The binder covered a patch of helix and strand on the formate hydrogenlyase maturation protein HycH from Bacillota, where hydrophobic side chains lay among charged ones. All structures and binding effects described here were computed, and none was measured.

Target sequence, possibly one domain of the protein: MSGKVEFYRLSKKFVDEKEAPPQVKQLEYYALAIGHHVGVVDCFSPVMNMAREEYLKWIAKLPQTEARRKMEGVVKWGEVEITREHVRPLIKALTSAAPVFLPEEKKWVDCLLQLLWSMEREPAIYLVVRSL

Starting binder, a 94-residue minibinder: SLFYLAALGAGMTEKEAERKIKLTRIAVEMNELDEIEFFLKAIFGYVAFKKDLKIAKKLRELLEEVIEKVKDEALLKFTKELYKAAVELEKKLQ

The two are predicted to dock like this:
Amino acid sequence: MSGKVEFYRLSKKFVDEKEAPPQVKQLEYYALAIGHHVGVVDCFSPVMNMAREEYLKWIAKLPQTEARRKMEGVVKWGEVEITREHVRPLIKALTSAAPVFLPEEKKWVDCLLQLLWSMEREPAIYLVVRSL
Amino acid sequence: SLFYLAALGAGMTEKEAERKIKLTRIAVEMNELDEIEFFLKAIFGYVAFKKDLKIAKKLRELLEEVIEKVKDEALLKFTKELYKAAVELEKKLQ
């Protein structure tokens, strides 16, 4: 089985359309109770993917910062969540390493930067990255 | 994040949920705050979506362990809130 890394773009807005039950202070419990999974699964195609080996070569070119450590977590843990607090450090790391990316990697960087800037504009957007 | 966790919970097996419980314990030992939070949310989503009482009980116990071991103030606050929700969810499943 060849390993792959897949990037998913998600939004909290679908969860925020209804009020949470009073006994749960977080909207999370309410959204789970309404069973959105079936309809949404069809919409959760990865926005970007690549072979796991190519992902590792790409991430290794980032400067040794917390941003790189976060992205290394994709393979280490199998899955990571990228939220707003990761946006600026990741943009900085990707921009800093721009001269050394291969042509294919530049396409991945362009896609990821677009996603990160969209998260800056819309706080409800987040990413999940999986190593399969 | 909750919406994503619900979707993943629908596709997750019980074996995968048990694996994430083990990964959470490892993340606690390594003080990996992001992963602790993410995995706890994922397991909660699985229990809520699949209505798995066996894992619901394991999740409650795991949350008690994390509350005792985690020192980070923000993660501790999140974990305590999730614990209250997990206790209520377990009651509803019984």

At the start, the binder's second and third helices gathered around target Trp77 and the strand following it, with salt bridges to target Arg69, Lys70, Glu79 and Glu81. Its first helix reached target Val15 and Tyr126. Each variant was made from the best design so far, called the parent, and every edit was in the binder.

After K20M, M30R and L89M, predicted affinity was far lower. Binder Lys20 had paired with target Glu79, Met30 had lain against target Lys76 and Trp77, and Leu89 had no regular contact. The variant had no reliable pose. Removing a salt bridge and placing arginine near a lysine could both have hurt.

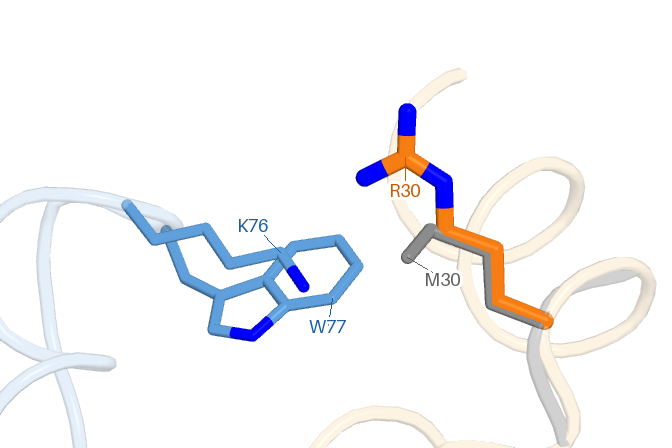
M30R near target Lys76 and Trp77, overlaid on the parent's pose, with the old side chain gray, the new one orange and target residues blue. Dashes in these pictures mark polar contacts in a single prediction; the text counts only contacts that most of the models share.

With F3W, D34Q and G45M, the parent was predicted to be much the better binder. Binder Phe3 had touched target Val15, Asp34 had bonded to target Lys70 and His86, and Gly45 had no consistent partner. No placement was dependable, so lost charge could not be separated from added bulk as the cause.

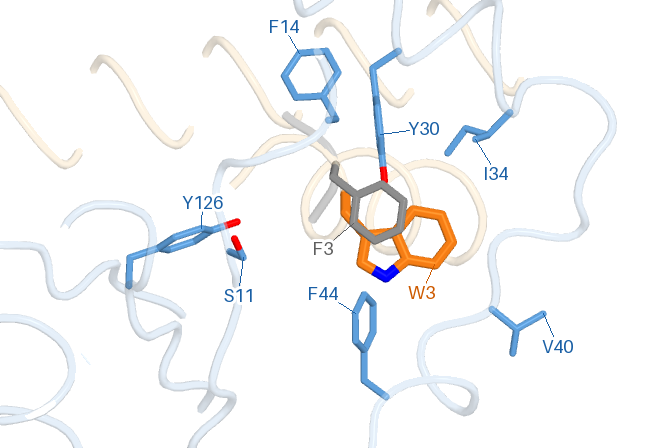
F3W among target Phe14, Tyr30, Ile34 and Tyr126.

Y4K, L23M and I26T produced looser modelled binding, again with an uncertain pose. Binder Tyr4 had rested on target Tyr126 and hydrogen-bonded to it through the backbone, while Leu23 and Ile26 had covered target Trp77. Lysine and threonine plausibly offered those rings poorer hydrophobic partners.

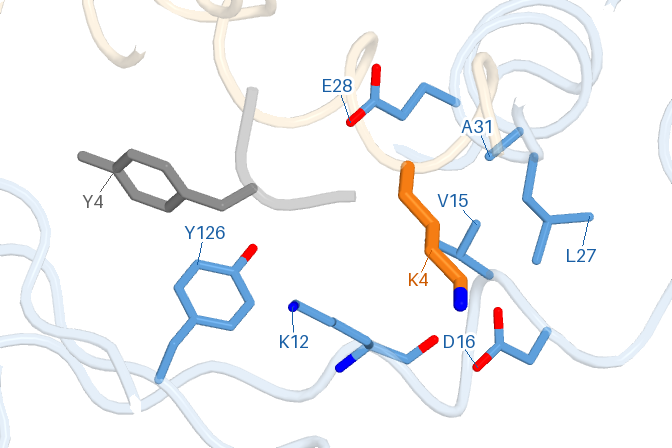
Y4K overlaid on the parent's pose, near target Lys12, Val15 and Tyr126.

After S1W and K20N, computed affinity was much lower. Binder Ser1 had only grazed target Lys12, and neutral asparagine could not reproduce Lys20's salt bridge to target Glu79. With no trustworthy pose, neither edit could be singled out.

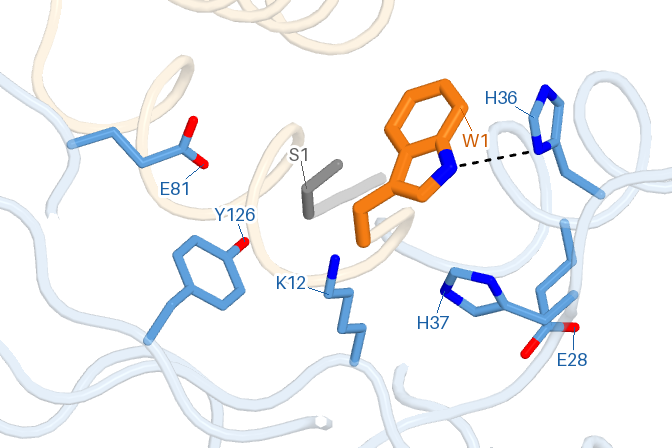
S1W with target Lys12, Glu28, His36 and Tyr126.

With G11H, E35Q and A48M, the parent was far outperformed in the prediction, and this variant replaced it. Binder His11 met target Phe44, where glycine had made no lasting contact. Met48 reached target Ile34, whereas alanine had only brushed target Leu32. Gln35 gave up glutamate's salt bridge to target Lys70, stayed on Trp77 and hydrogen-bonded to the backbone of Glu79. The pose shifted, and binder Phe3 left target Val15. Wider packing and an amide able to donate a hydrogen bond probably helped, though their shares were unknown.

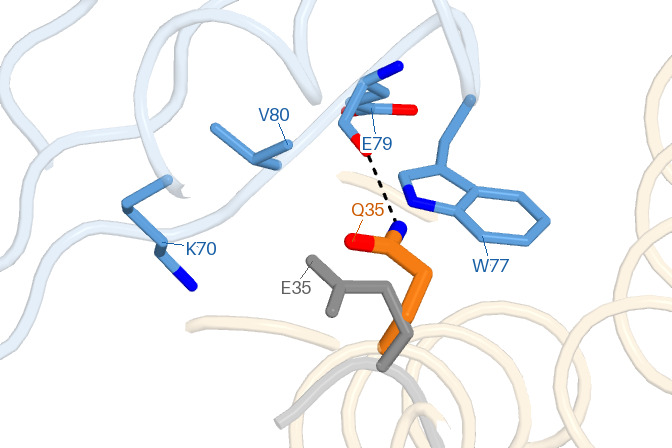
E35Q with target Lys70, Trp77, Glu79 and Val80.

F3Y, H11G and K20L produced far looser predicted binding, and the pose could not be settled. In the parent, Phe3 had nestled against target Phe14 and Ile34, His11 against Phe44, and Lys20 had paired with Glu79. The edits added a hydroxyl at a hydrophobic contact and removed both a ring and a charge, any of which might have mattered.

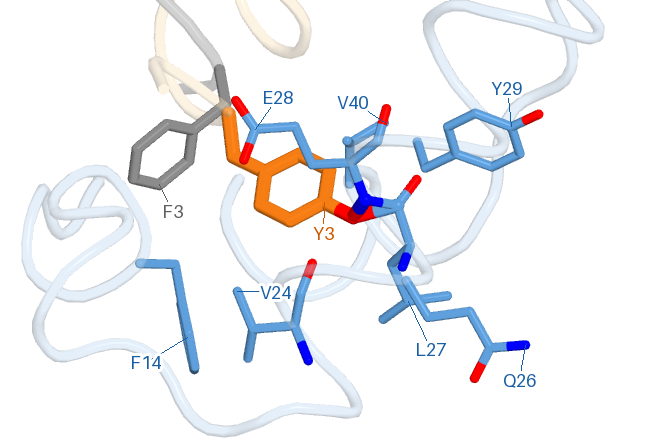
F3Y near target Phe14, Gln26, Leu27 and Tyr29.

After F49A and A85N, predicted affinity was higher, and the variant became the parent. Binder Phe49 had leaned on target Ile34, whereas alanine just skimmed target His36. Binder position 85 had no stable contact before or after. As the pose adjusted, binder Met48 left target Ile34, and both it and Phe3 gained target Leu27. Removing the large ring may have allowed this reseating, although it was not tested alone.

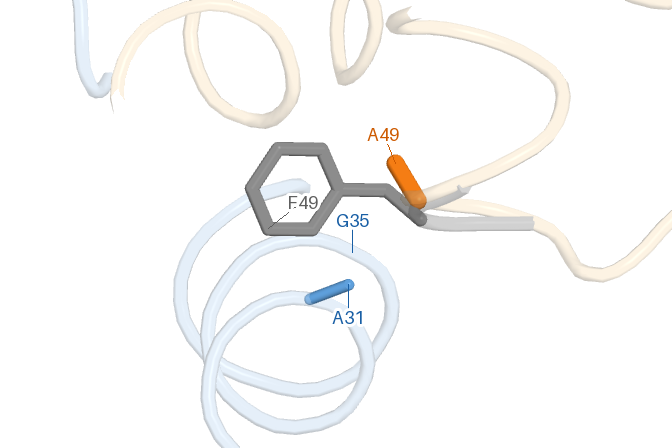
F49A near target Ala31 and Gly35, with the old binder overlaid on the new pose.

With A7L, H11I and K20N, the parent was roughly matched in computed binding, and it was kept. Binder Leu7 packed against target Leu32 and Cys43, where alanine had made only glancing contacts. Ile11 retained target Phe44 and added packing and a backbone hydrogen bond with Arg130. Asn20 replaced the salt bridge to target Glu79 with a hydrogen bond. These gains perhaps offset the losses as the binder moved: Phe3 left target Leu27, and Asp34 left target Lys70 and His86.

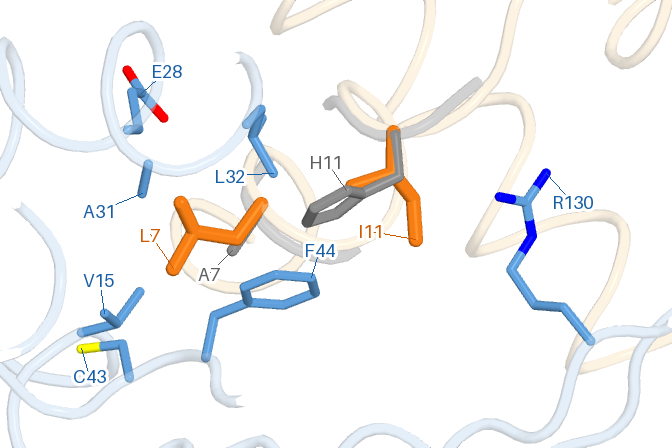
A7L and H11I near target Leu32, Cys43, Phe44 and Arg130, with the old binder overlaid on the new pose.

A6Y and M48W produced weaker modelled binding. Binder position 6 moved from target Ile34 to Leu27, while Trp48 kept neither of methionine's contacts with target Leu27 and Ala31. Binder Phe3 traded target Tyr30 for Ala31. Two large, rigid rings seemingly fitted this helix less well than a small side chain and a flexible one.

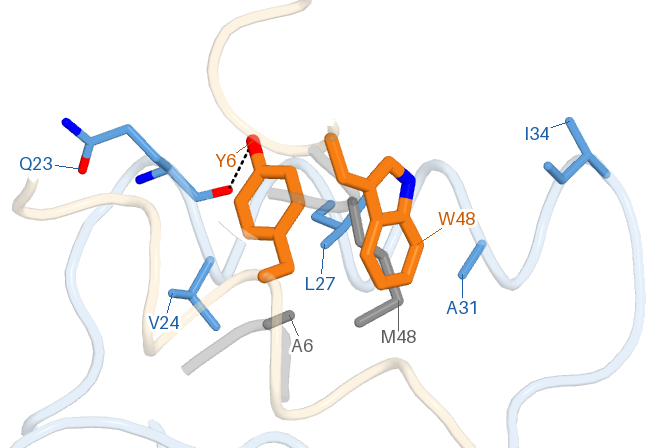
A6Y and M48W with target Leu27, Ala31 and Ile34.

After L2N and A27M, expected affinity fell sharply. Polar Asn2 lost leucine's contact with target Leu27, and Met27 touched target Trp77 as alanine had. The binder shifted, gaining contacts along target Glu79 to Glu81, but its Phe3 left target Leu27 and Tyr30 and its Met30 left Lys76. The longer methionine may have crowded the tryptophan while the first helix lost hydrophobic support.

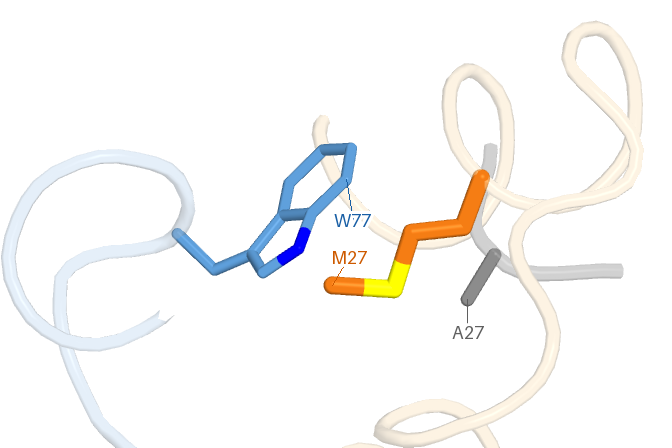
A27M beside target Trp77.

With S1R and L23I, the parent remained the better predicted binder. Neither residue at binder position 1 held the target, and Ile23 still touched target Trp77. However, binder Phe3 lost target Leu27 and Tyr30, and Met48 lost Leu27. Isoleucine branches closer to the backbone than leucine, which might have tilted the binder.

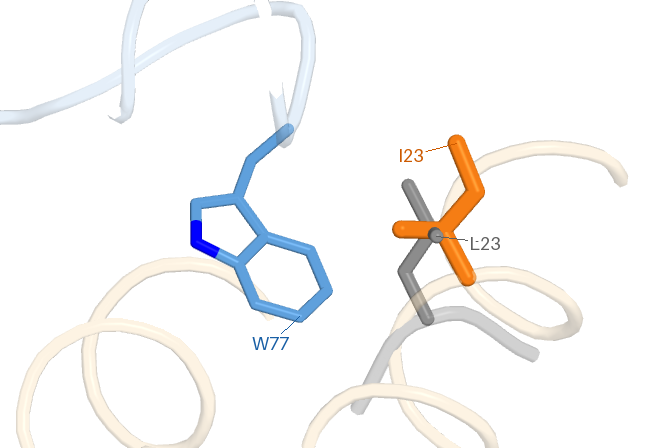
L23I beside target Trp77.

L23V and K92Y produced much looser computed binding. Binder Val23 stayed on target Trp77, and Tyr92 spread over target Glu28, Ala31 and Leu32, where lysine had scarcely reached Glu28. Despite further new contacts in the shifted pose, binder Phe3 and Met48 both left target Leu27. The shorter valine or the intruding tyrosine could have been responsible.

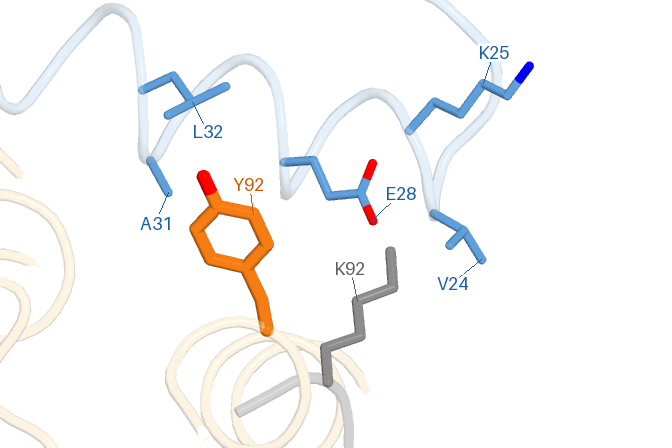
K92Y with target Glu28, Ala31 and Leu32.

After A6D, L8E and K20Q, predicted affinity was far lower. Binder Ala6 and Leu8 had sat on target Ile34 and Val128, and their acidic replacements held neither, probably because burying charge against hydrocarbon is costly. Gln20 kept a hydrogen bond to target Glu79 in place of the salt bridge. Binder Phe3 also lost target Leu27, and Tyr4 lost Lys12 and Tyr126.

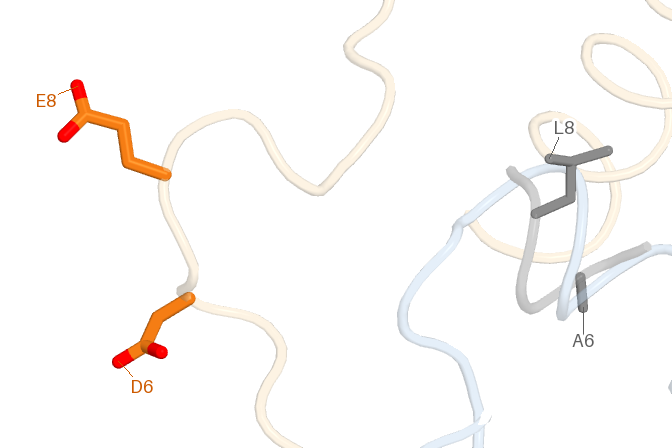
A6D and L8E, with the old binder overlaid on the new pose and no target residue near enough to draw.

With M30F and A49V, the parent was predicted to bind better. Binder Phe30 lost methionine's contacts with target Lys76 and Trp77, suggesting that a stiff ring could not follow that surface. Val49 lost alanine's light touch on target His36. Binder Tyr4 moved from target Lys12 to Phe44 and Glu81, and Phe3 left Leu27.

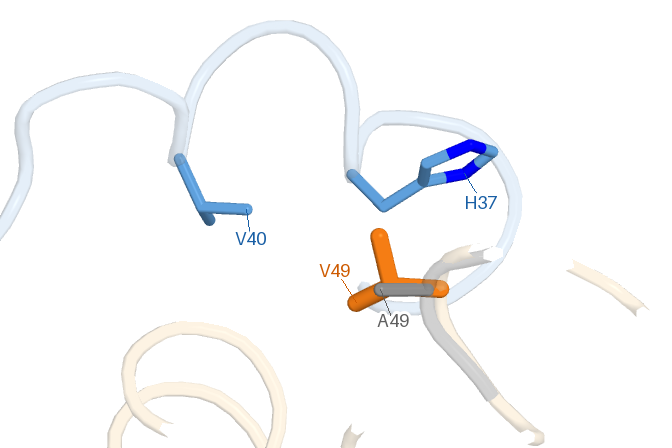
A49V near target His37 and Val40, with the old binder overlaid on the new pose.

I26V, D34W and A49Y produced looser predicted binding. Binder Val26 still touched target Trp77. Trp34 lay against target Glu85 and His86, without aspartate's bonds to Lys70 and His86, and Tyr49 reached target Val40. Binder Phe3 and Met48 again left target Leu27, so the new packing apparently did not repay what was displaced.

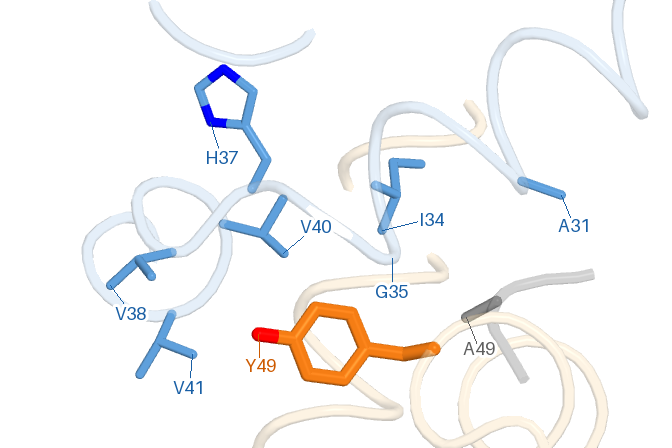
A49Y among target Ile34, His37 and Val40.

After H11I, E32D and F38L, computed affinity was much lower. Binder Ile11 kept target Phe44. The shorter Asp32 stayed on target Trp77 but lost the salt bridge to Arg69, and Leu38 retained target Glu79, Val80 and Glu81 but missed Val128. Binder Phe3, Tyr4 and Asp34 also lost target Tyr30, Tyr126 and His86, respectively. Since H11I had appeared in a variant that matched the parent, the two shortened side chains were the likelier cause.

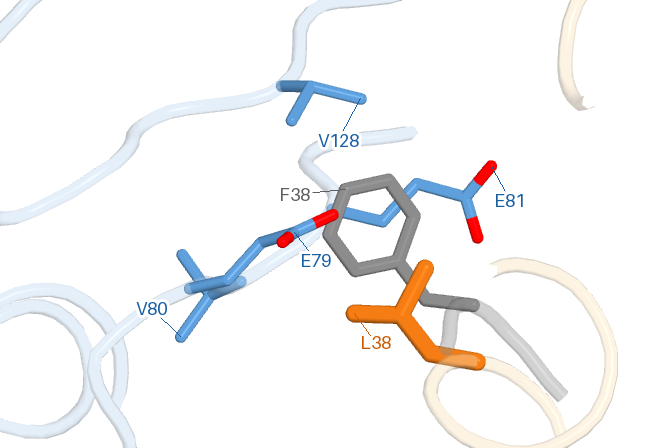
F38L with target Glu79, Val80, Glu81 and Val128.

The best design overall carried G11H, E35Q, A48M, F49A and A85N. It had a confidently modelled interface and was predicted to bind far better than the start.

Final binder: SLFYLAALGAHMTEKEAERKIKLTRIAVEMNELDQIEFFLKAIFGYVMAKKDLKIAKKLRELLEEVIEKVKDEALLKFTKELYKNAVELEKKLQ

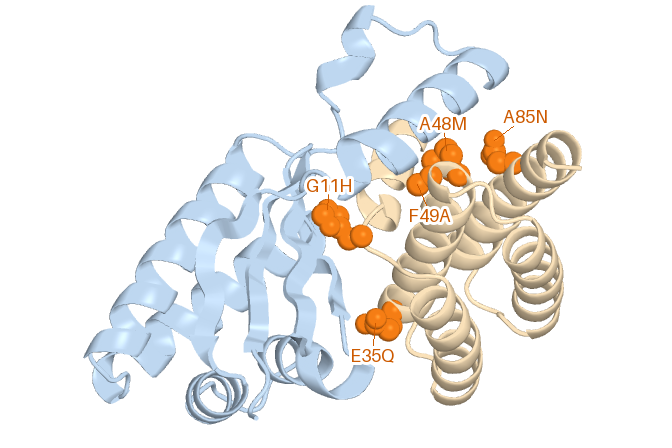
The final complex, with the target pale blue, the binder pale orange and side chains changed from the start as orange spheres.

The predictions favored a close-fitting hydrophobic cradle for target Trp77, made by binder Leu23, Ile26, Ala27, Met30 and Phe39, with a large ring at binder position 38 spanning the neighboring strands. They also favored nonpolar binder side chains at positions 2, 3, 6 and 48 against the target helix bearing Leu27 and Ile34, with a small residue at 49. Binder Tyr4 covered target Tyr126, Leu8 covered Val128, and histidine or isoleucine at position 11 reached Phe44.

Around this core, the preferred design set binder Glu32 and Asp34 against target Arg69 and Lys70, binder Lys20 and Lys41 against target Glu79 and Glu81, and binder Gln35 against the Glu79 backbone. One variant held level without the salt bridges from positions 20 and 34, so these appeared negotiable. The predictions argued against charges on the hydrophobic contacts, reshaping the Trp77 cradle, and bulky rings at binder positions 6, 30, 48 and 49, although all of this rested on edits made in combination.